The target is a DUF5678 domain-containing protein, or possibly one domain of it. The site spans a helical face and neighbouring strands and loops, and the binder is an antibody Fv.

Target sequence: MDAVPAVNKERLVAQGEALYQQRLKSQLDPTYHGQIVAIEVESGDYFIGKSVTEAARKAREKYPEKVFYFVKIGFPAVHVRR

Starting binder: VH: QVQLQQSRAELARPGASVKMSCKASGYASDILIIQWVKQRPGQALEWIGYIDITNGNTKNNQKFKDKATLTADKSSSTAYMQLSSLTSDDSAVYYCARGGAGLNYWGQGTTLTVSS VL: DIVLTQSPAILSVTPGDSVSLSCRASQSVDISLHWYQQRSHESPRLLITYASVLRSGIPSRFSGNGSGTDFTLNINSVETEDFGMYFCQQEYNNQYTFGGGTKLEIK

Here is the predicted structure of the unmutated complex.
């Protein structure tokens, strides 16, 4: 199991949740309701897929060394992962 | 890496309309949302609204609802803003911007001068 | 609507001074407050996100703190390149509000 880079997970979660609740939710819901968004919080880029695996694959293609905040659009956050 | 290229400066008469553009490149996201911001000389920034280039969905600041019309061309990744019924108060620099964590990427601005 | 009040409006300093710029929100914006620098004839430049997160490429002499309604941008040992306008911006409630700005100018 690879070591996670020195990332403050509490800060990542707070930033990702703020970005989602204050901006992305209204922009993406209901159009993308039930889909997964992977958020790279530093750039603000995000990637949408029908599953966490699909969204994560898109996100890793562009940001292979970043961790992401995941939300199911219209639902509480799923989890943080690389 | 993200680049926002705005159209050239505009000179217009009162009562006219102008349409300016913002072409996006170098972005990674499947969905591209472009913000529009106004700044009169020496003044603070004012948020105008945004457009999702992917699907055409918009939101305007209520102050600009009848002033600014936001459109987009998905195939060229270009956002447009049309300003109507121009007055001298519309003389400003207009920026397009993008980002999720704040507005991290800004165009160079389009200067509009409205004069008699 | 959320109003952001920046103070002071003008801050005159000598290079090497350390300064603090204030941004006060009319109601809580939690941590959804960002700081920008704008030099003359340039586009705004993002310095700080989420009240305290320094953007990549921004000098470490810049820092931010606060949450809720009271926010501060600090510049430790001002350099000549730092003169210009500073704006705070909130994006709580899916609206984007900018403060009136603080002009940092040479004494």
């Amino acid at each position: 199991m690879d070591a996670v880079p020195a990332v403050n997970k509490e800060r990542l979660v707070a930033q990702g949740e703020a970005l989602y609740q204050q901006r992305l939710k209204s922009q993406l819901d209901p159009t993308y309701h039930g889909q997964i968004v992977a958020i790279e919080v530093e750039s603000g880029d995000y990637f949408i897929g029908k599953s966490v695996t699909e969204a994560a694959r898109k996100a890793r293609e562009k940001y292979p060394e970043k961790v992401f905040y995941f939300v199911k659009i219209g639902f509480p956050a799923v989890h943080v992962r690389r | 890496q993200v680049q926002l290229q705005q159209s050239r400066a505009e000179l217009a008469r009162p009562g006219a309309s102008v349409k300016m553009s913002c072409k996006a490149s170098g972005y990674a996201s499947d969905i591209l949302i472009i913000q529009w911001v106004k700044q009169r000389p020496g003044q603070a920034l004012e948020w105008i609204g945004y457009i999702d280039i992917t699907n055409g969905n918009t939101k305007n600041n209520q102050k600009f609802k009848d002033k600014a019309t936001l459109t987009a061309d998905k195939s060229s990744s270009t956002a447009y803003m049309q300003l109507s019924s121009l007055t001298s108060d519309d003389s400003a620099v207009y920026y397009c911007a993008r980002g999720g964590a704040g507005l991290n990427y800004w165009g160079q601005g389009t200067t509009l001068t409205v004069s008699s | 609507d959320i109003v952001l009040t920046q103070s002071p409006a003008i801050l005159s300093v000598t290079p090497g001074d350390s300064v603090s710029l204030s941004c006060r929100a009319s109601q809580s914006v939690d941590i959804s407050l960002h700081w920008y620098q704008q030099r003359s004839h340039e586009s705004p430049r993002l310095l700080i996100t989420y009240a305290s997160v320094l953007r990549s490429g921004i000098p470490s002499r810049f820092s931010g703190n606060g949450s809720g309604t009271d926010f501060t941008l600090n510049i430790n040992s001002v350099e000549t390149e730092d003169f210009g306008m500073y704006f705070c911006q909130q994006e709580y409630n899916n609206q984007y509000t900018f403060g009136g700005g603080t002009k940092l100018e040479i004494k």

Every structure and outcome here is inferred by computation, and none is measured. Numbering runs sequentially along each chain. Binder residues are marked heavy or light, and all others belong to the target. Each mutant is compared with the baseline, the best design so far.

Problem. Heavy Ser29 hydrogen-bonds to the Tyr46 backbone, and heavy Asp30 forms a salt bridge with Lys58. With heavy Ser29 to Asp and heavy Asp30 to Arg, would the complex be more or less stable?

Solution. Less stable, by prediction, and no reliable pose emerges. Arginine may repel Lys58, and the new aspartate may repel Asp45.

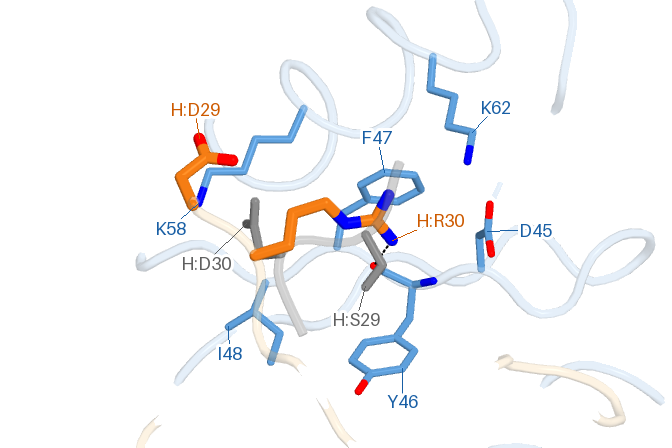
Heavy Ser29 to Asp and Asp30 to Arg near Asp45, Tyr46 and Lys58, with old side chains gray, new ones orange and target residues blue. Here and below, any dashes link polar atoms that lie close in one sampled model; the text goes by what most predictions agree on, which may be fewer bonds.

Problem. In CDR-H3, heavy Gly100 grazes Leu19, Arg23, Ser43 and Gly44, while heavy Ala101 grazes Leu19, Val41 and Gly44. Would heavy Gly100 to Tyr with heavy Ala101 to Leu compromise the binder's hold?

Solution. Yes, the predicted hold weakens sharply, and the pose is uncertain. The loop may lack room for larger side chains.

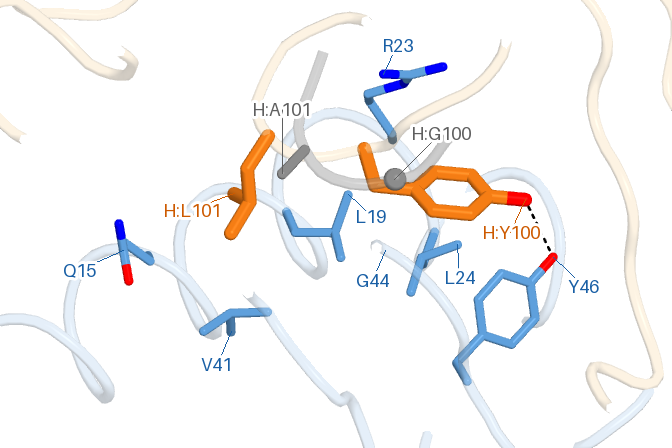
Heavy Gly100 to Tyr and Ala101 to Leu near Leu19, Arg23 and Gly44.

Problem. Heavy Tyr50 rests against Gln27, and heavy Leu103 brushes Arg23. Determine whether binding rises after heavy Tyr50 to His and heavy Leu103 to Glu.

Solution. No, predicted binding falls steeply, with no dependable pose. The smaller ring may cover Gln27 poorly, or glutamate may disturb a site suited to a nonpolar residue.

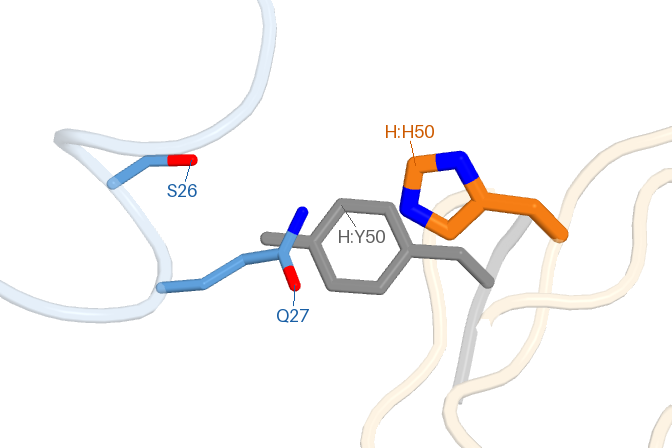
Heavy Tyr50 to His near Ser26 and Gln27.

Problem. Heavy Gly100 and Ala101 sit lightly against the target around Leu19 and Gly44. Claim: a mutant with heavy Gly100 to Gln and heavy Ala101 to Leu binds about as well as the baseline. True or false?

Solution. False; it is predicted to bind much worse, without a clear pose. Crowding is again plausible, though the leucine shared with the earlier mutant could explain both results.

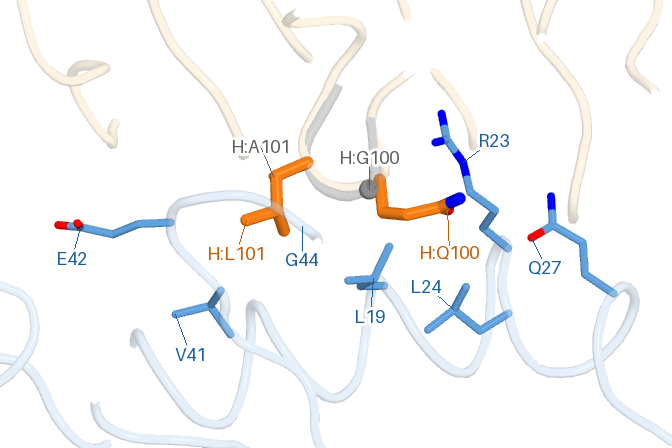
Heavy Gly100 to Gln and Ala101 to Leu near Leu19, Arg23 and Val41.

Problem. Light Val53 packs against Arg11. Light Asn94 hydrogen-bonds to Ser26 and, backbone to backbone, to Gln22. Is the binder improved by light Val53 to Ser and light Asn94 to Asp?

Solution. It appears so, with a large predicted gain. The serine hydrogen-bonds to Gln15, while the aspartate keeps the old bonds, packs against Ser26 and adds a bond to Gln27. Light Ile31 now meets Gln15 and Ala18, and heavy Ala101 bonds to the Ser43 backbone, although heavy Gly99 loses its backbone bond to Arg23. Better pairing with the target's glutamines may explain the gain. Both substitutions enter the baseline.

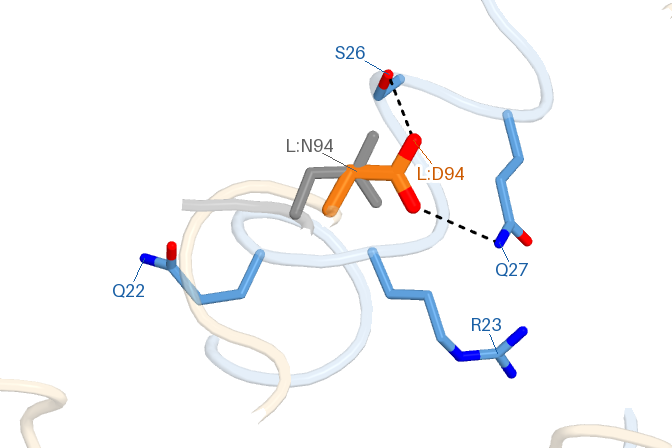
Light Asn94 to Asp near Gln22, Ser26 and Gln27.

Problem. The heavy Gly100 backbone now bonds to Arg23, and light Ser53 bonds to Gln15. Would heavy Gly100 to Lys with light Ser53 to Gly make the complex more or less stable?

Solution. Much less stable in the prediction, which finds no convincing pose. Lysine brings bulk and positive charge near Arg23, and glycine has no hydroxyl for Gln15; either could hurt.

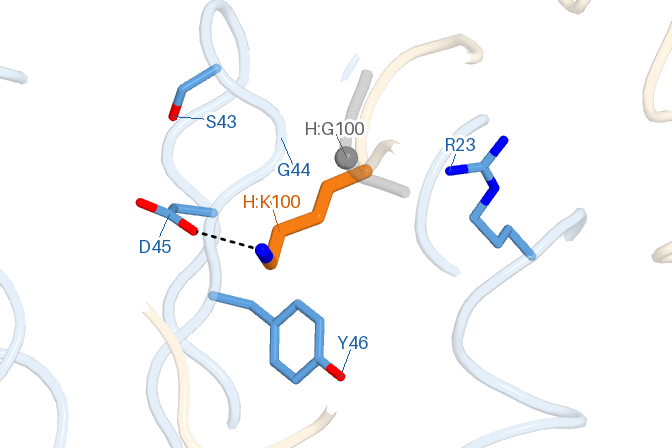
Heavy Gly100 to Lys near Arg23, Ser43 and Gly44.

Problem. Heavy Asp30 bonds to Lys58 and the Ile48 backbone, and light Tyr50 lies across Gln15, Ala18 and Leu19. Would heavy Asp30 to Glu with light Tyr50 to Val compromise the hold?

Solution. Yes, a severe loss is predicted, and the pose is unresolved. Glutamate keeps the charge but may overreach, while valine probably covers too little of the helix.

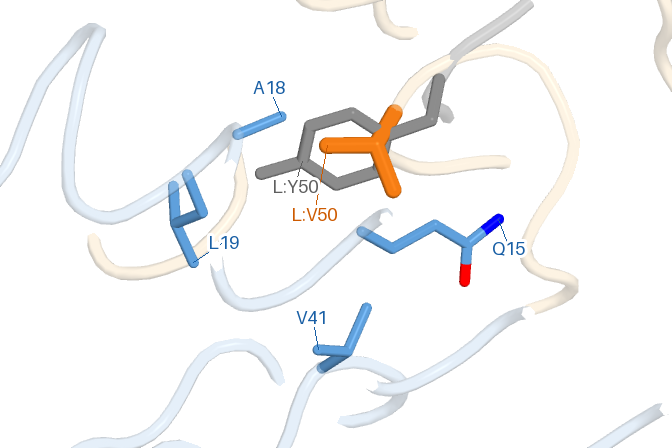
Light Tyr50 to Val near Gln15, Ala18 and Leu19.

Problem. Heavy Ile33 packs against Gln27, and heavy Gly99 only skims Arg23. Determine whether binding rises after heavy Ile33 to Asn and heavy Gly99 to Ser.

Solution. Yes, predicted binding rises. The serine hydrogen-bonds to Arg23, while the asparagine hardly reaches Gln27. Heavy Ser29 gains contact with Asp45, and light Tyr50 loses contact with Leu19. The new bond is a plausible cause, though it is not tested alone. This mutant becomes the baseline.

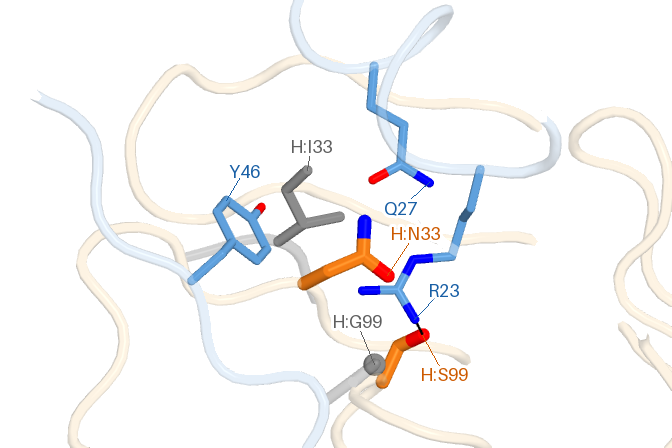
Heavy Ile33 to Asn and Gly99 to Ser near Arg23 and Gln27.

Problem. Heavy Gly100 and light Asn93 use their backbones to bond to Arg23 and Gln22, respectively. Claim: heavy Gly100 to Asn with light Asn93 to Ser leaves binding about equal. True or false?

Solution. False; modelled binding is far worse, with no trustworthy pose. Both backbone bonds could survive in principle, so the loop may need glycine's size or flexibility. The serine could also contribute.

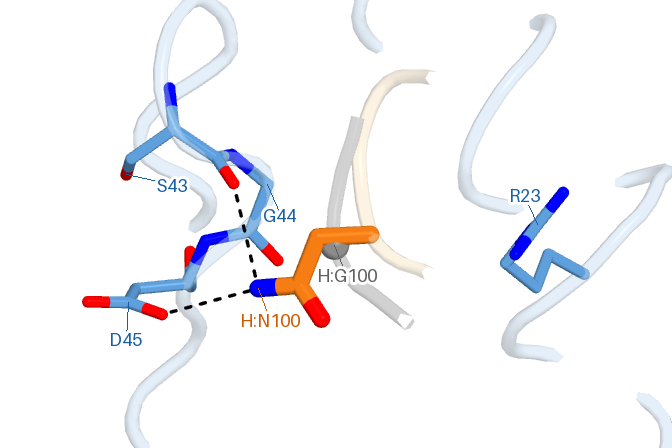
Heavy Gly100 to Asn near Arg23, Ser43 and Gly44.

Problem. Heavy Ser29 touches Asp45 and bonds to the Tyr46 backbone, while light Tyr50 covers Gln15 and Ala18. Is the binder improved by heavy Ser29 to Glu and light Tyr50 to Phe?

Solution. It appears not; predicted binding is about the same, and the baseline stays. The glutamate makes no lasting contact, while the phenylalanine covers Gln15, Ala18 and Leu19. The ring seems to matter more than its hydroxyl, although a gain and a loss could be cancelling.

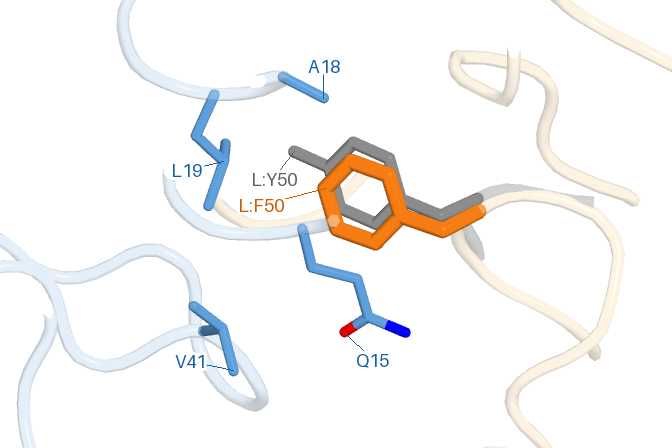
Light Tyr50 to Phe near Gln15, Ala18 and Leu19.

Problem. Neither heavy Asp52 nor light Asp30 touches the target consistently. With heavy Asp52 to Ala and light Asp30 to Gly, would the complex be more or less stable?

Solution. More stable, as computed. Neither new residue makes steady contact, though light Glu91 now packs against Arg23. The contacts do not readily explain the gain, which may reflect altered charge or loop shape. Both substitutions join the baseline.

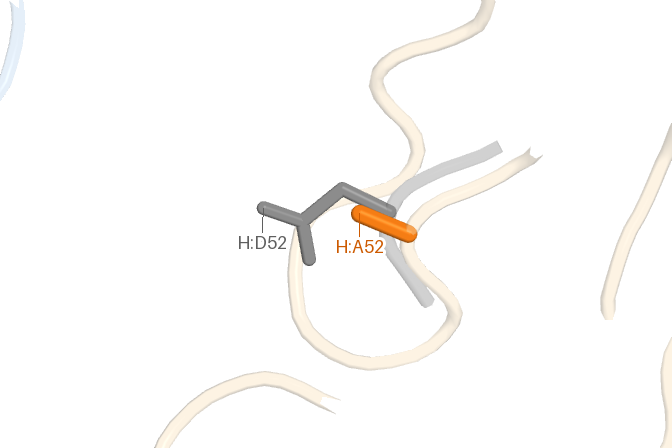
Heavy Asp52 to Ala, with no target residue close enough to draw.

Problem. Heavy Gly100 bonds through its backbone to Arg23, and light Tyr92 leans on Gln22. Would heavy Gly100 to Leu with light Tyr92 to Phe compromise the hold?

Solution. Yes, the expected hold is far weaker. Both contacts persist, and the leucine also packs against Gly44. However, heavy Ser29 lets go of Asp45 and Tyr46, and heavy Asp30 loses its backbone bond to Tyr46. The added bulk may push CDR-H1 away from the strand.

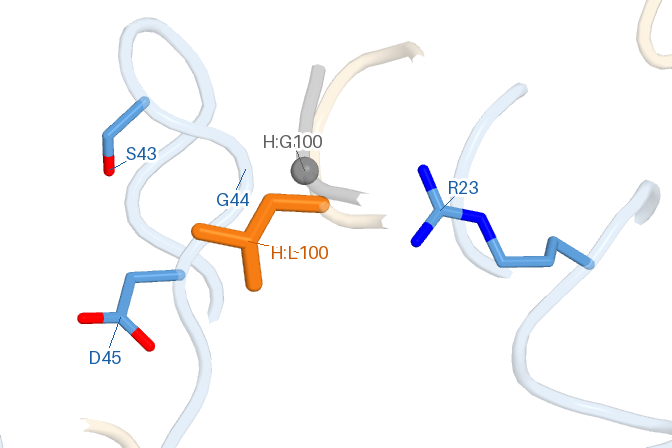
Heavy Gly100 to Leu near Arg23, Gly44 and Asp45.

Problem. Heavy Asn33 grazes Gln27, and light Asp94 bonds to Gln22, Ser26 and Gln27. Determine whether binding rises after heavy Asn33 to Val and light Asp94 to Asn.

Solution. No, it is predicted to fall. The valine also grazes Gln27, and the asparagine keeps those bonds and packs against Ser26, but light Tyr96 loses a hydrogen bond to Gln27. Aspartate may support this polar network better, though the valine could be responsible.

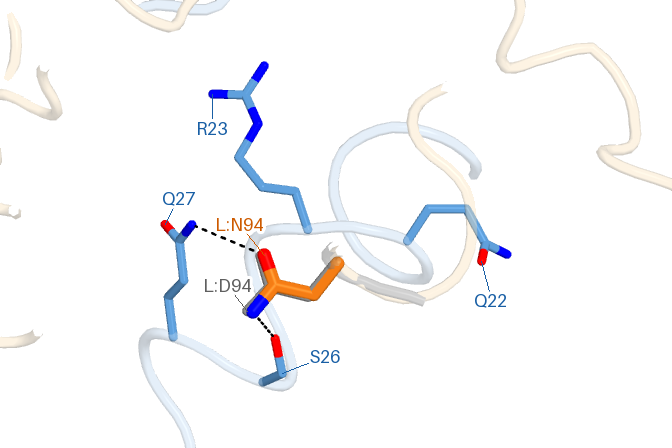
Light Asp94 to Asn near Gln22, Ser26 and Gln27.

Problem. Light Tyr50 covers Gln15, Ala18 and Leu19, and light Ser53 bonds to Gln15. Claim: light Tyr50 to Asp with light Ser53 to Asn leaves binding about equal. True or false?

Solution. False; predicted binding is much poorer, and the pose is in doubt. A small charged group probably suits this partly nonpolar patch badly, and asparagine may not reproduce serine's bond.

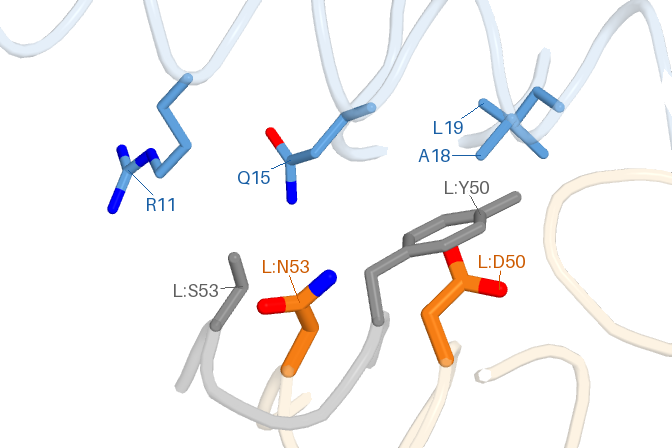
Light Tyr50 to Asp and Ser53 to Asn near Gln15, Ala18 and Leu19.

Problem. Heavy Asp30 bonds to the Tyr46 and Ile48 backbones, packs against Phe47 and forms a salt bridge with Lys58. The light Asn93 backbone bonds to Gln22. Is the binder improved by heavy Asp30 to Ser and light Asn93 to Pro?

Solution. It appears not; predicted binding worsens greatly. The serine keeps the strand contacts but loses the salt bridge, and the proline touches Gln22 without bonding. Heavy Ser29 trades packing for a hydrogen bond to Asp45, while light Glu91 and Tyr92 stop packing against Arg23 and Gln22. The missing charge and a distorted CDR-L3 are both plausible causes.

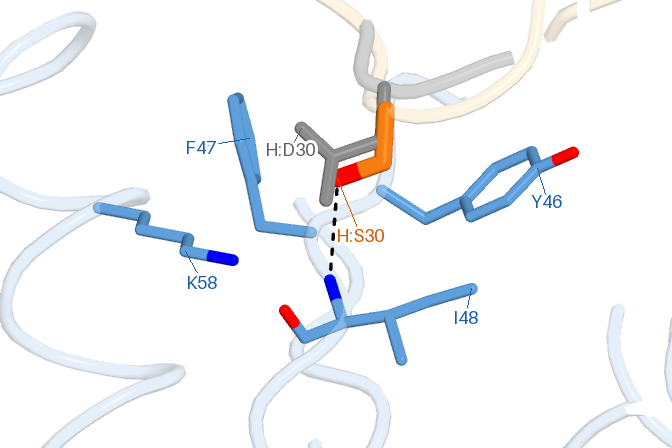
Heavy Asp30 to Ser near Tyr46, Phe47, Ile48 and Lys58.

The best design carries heavy Ile33 to Asn, Asp52 to Ala and Gly99 to Ser, with light Asp30 to Gly, Val53 to Ser and Asn94 to Asp. It is predicted to bind far better than the start, with a confidently modelled interface.

Final binder: VH: QVQLQQSRAELARPGASVKMSCKASGYASDILNIQWVKQRPGQALEWIGYIAITNGNTKNNQKFKDKATLTADKSSSTAYMQLSSLTSDDSAVYYCARSGAGLNYWGQGTTLTVSS VL: DIVLTQSPAILSVTPGDSVSLSCRASQSVGISLHWYQQRSHESPRLLITYASSLRSGIPSRFSGNGSGTDFTLNINSVETEDFGMYFCQQEYNDQYTFGGGTKLEIK

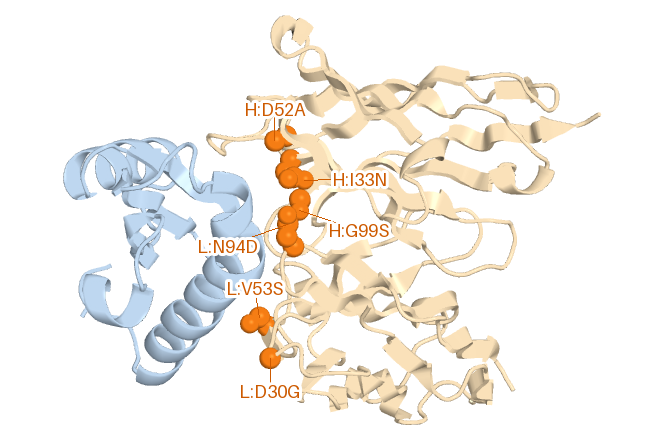
The final complex, with the target pale blue, the binder pale orange and the substituted side chains as orange spheres.

Substitutions come in pairs, so preferences at single positions remain inferences. Along the target's strand, the predictions favor heavy Asp30 facing Lys58 and heavy Arg98 facing Asp45. Around Arg23, they favor light Glu91 and a compact CDR-H3 of heavy Ser99, Gly100 and Ala101. On the helical face, they favor an aromatic ring at light position 50 over Ala18 and Leu19, with hydrogen bonds from light Ser53 to Gln15 and from light Asp94 to Ser26 and Gln27. Heavy Tyr50 and light Tyr96 also meet Gln27, while the CDR-L3 backbone holds Gln22. The predictions argue against any side chain at heavy position 100, replacing heavy Asp30, removing the ring at light position 50, or putting proline at light position 93.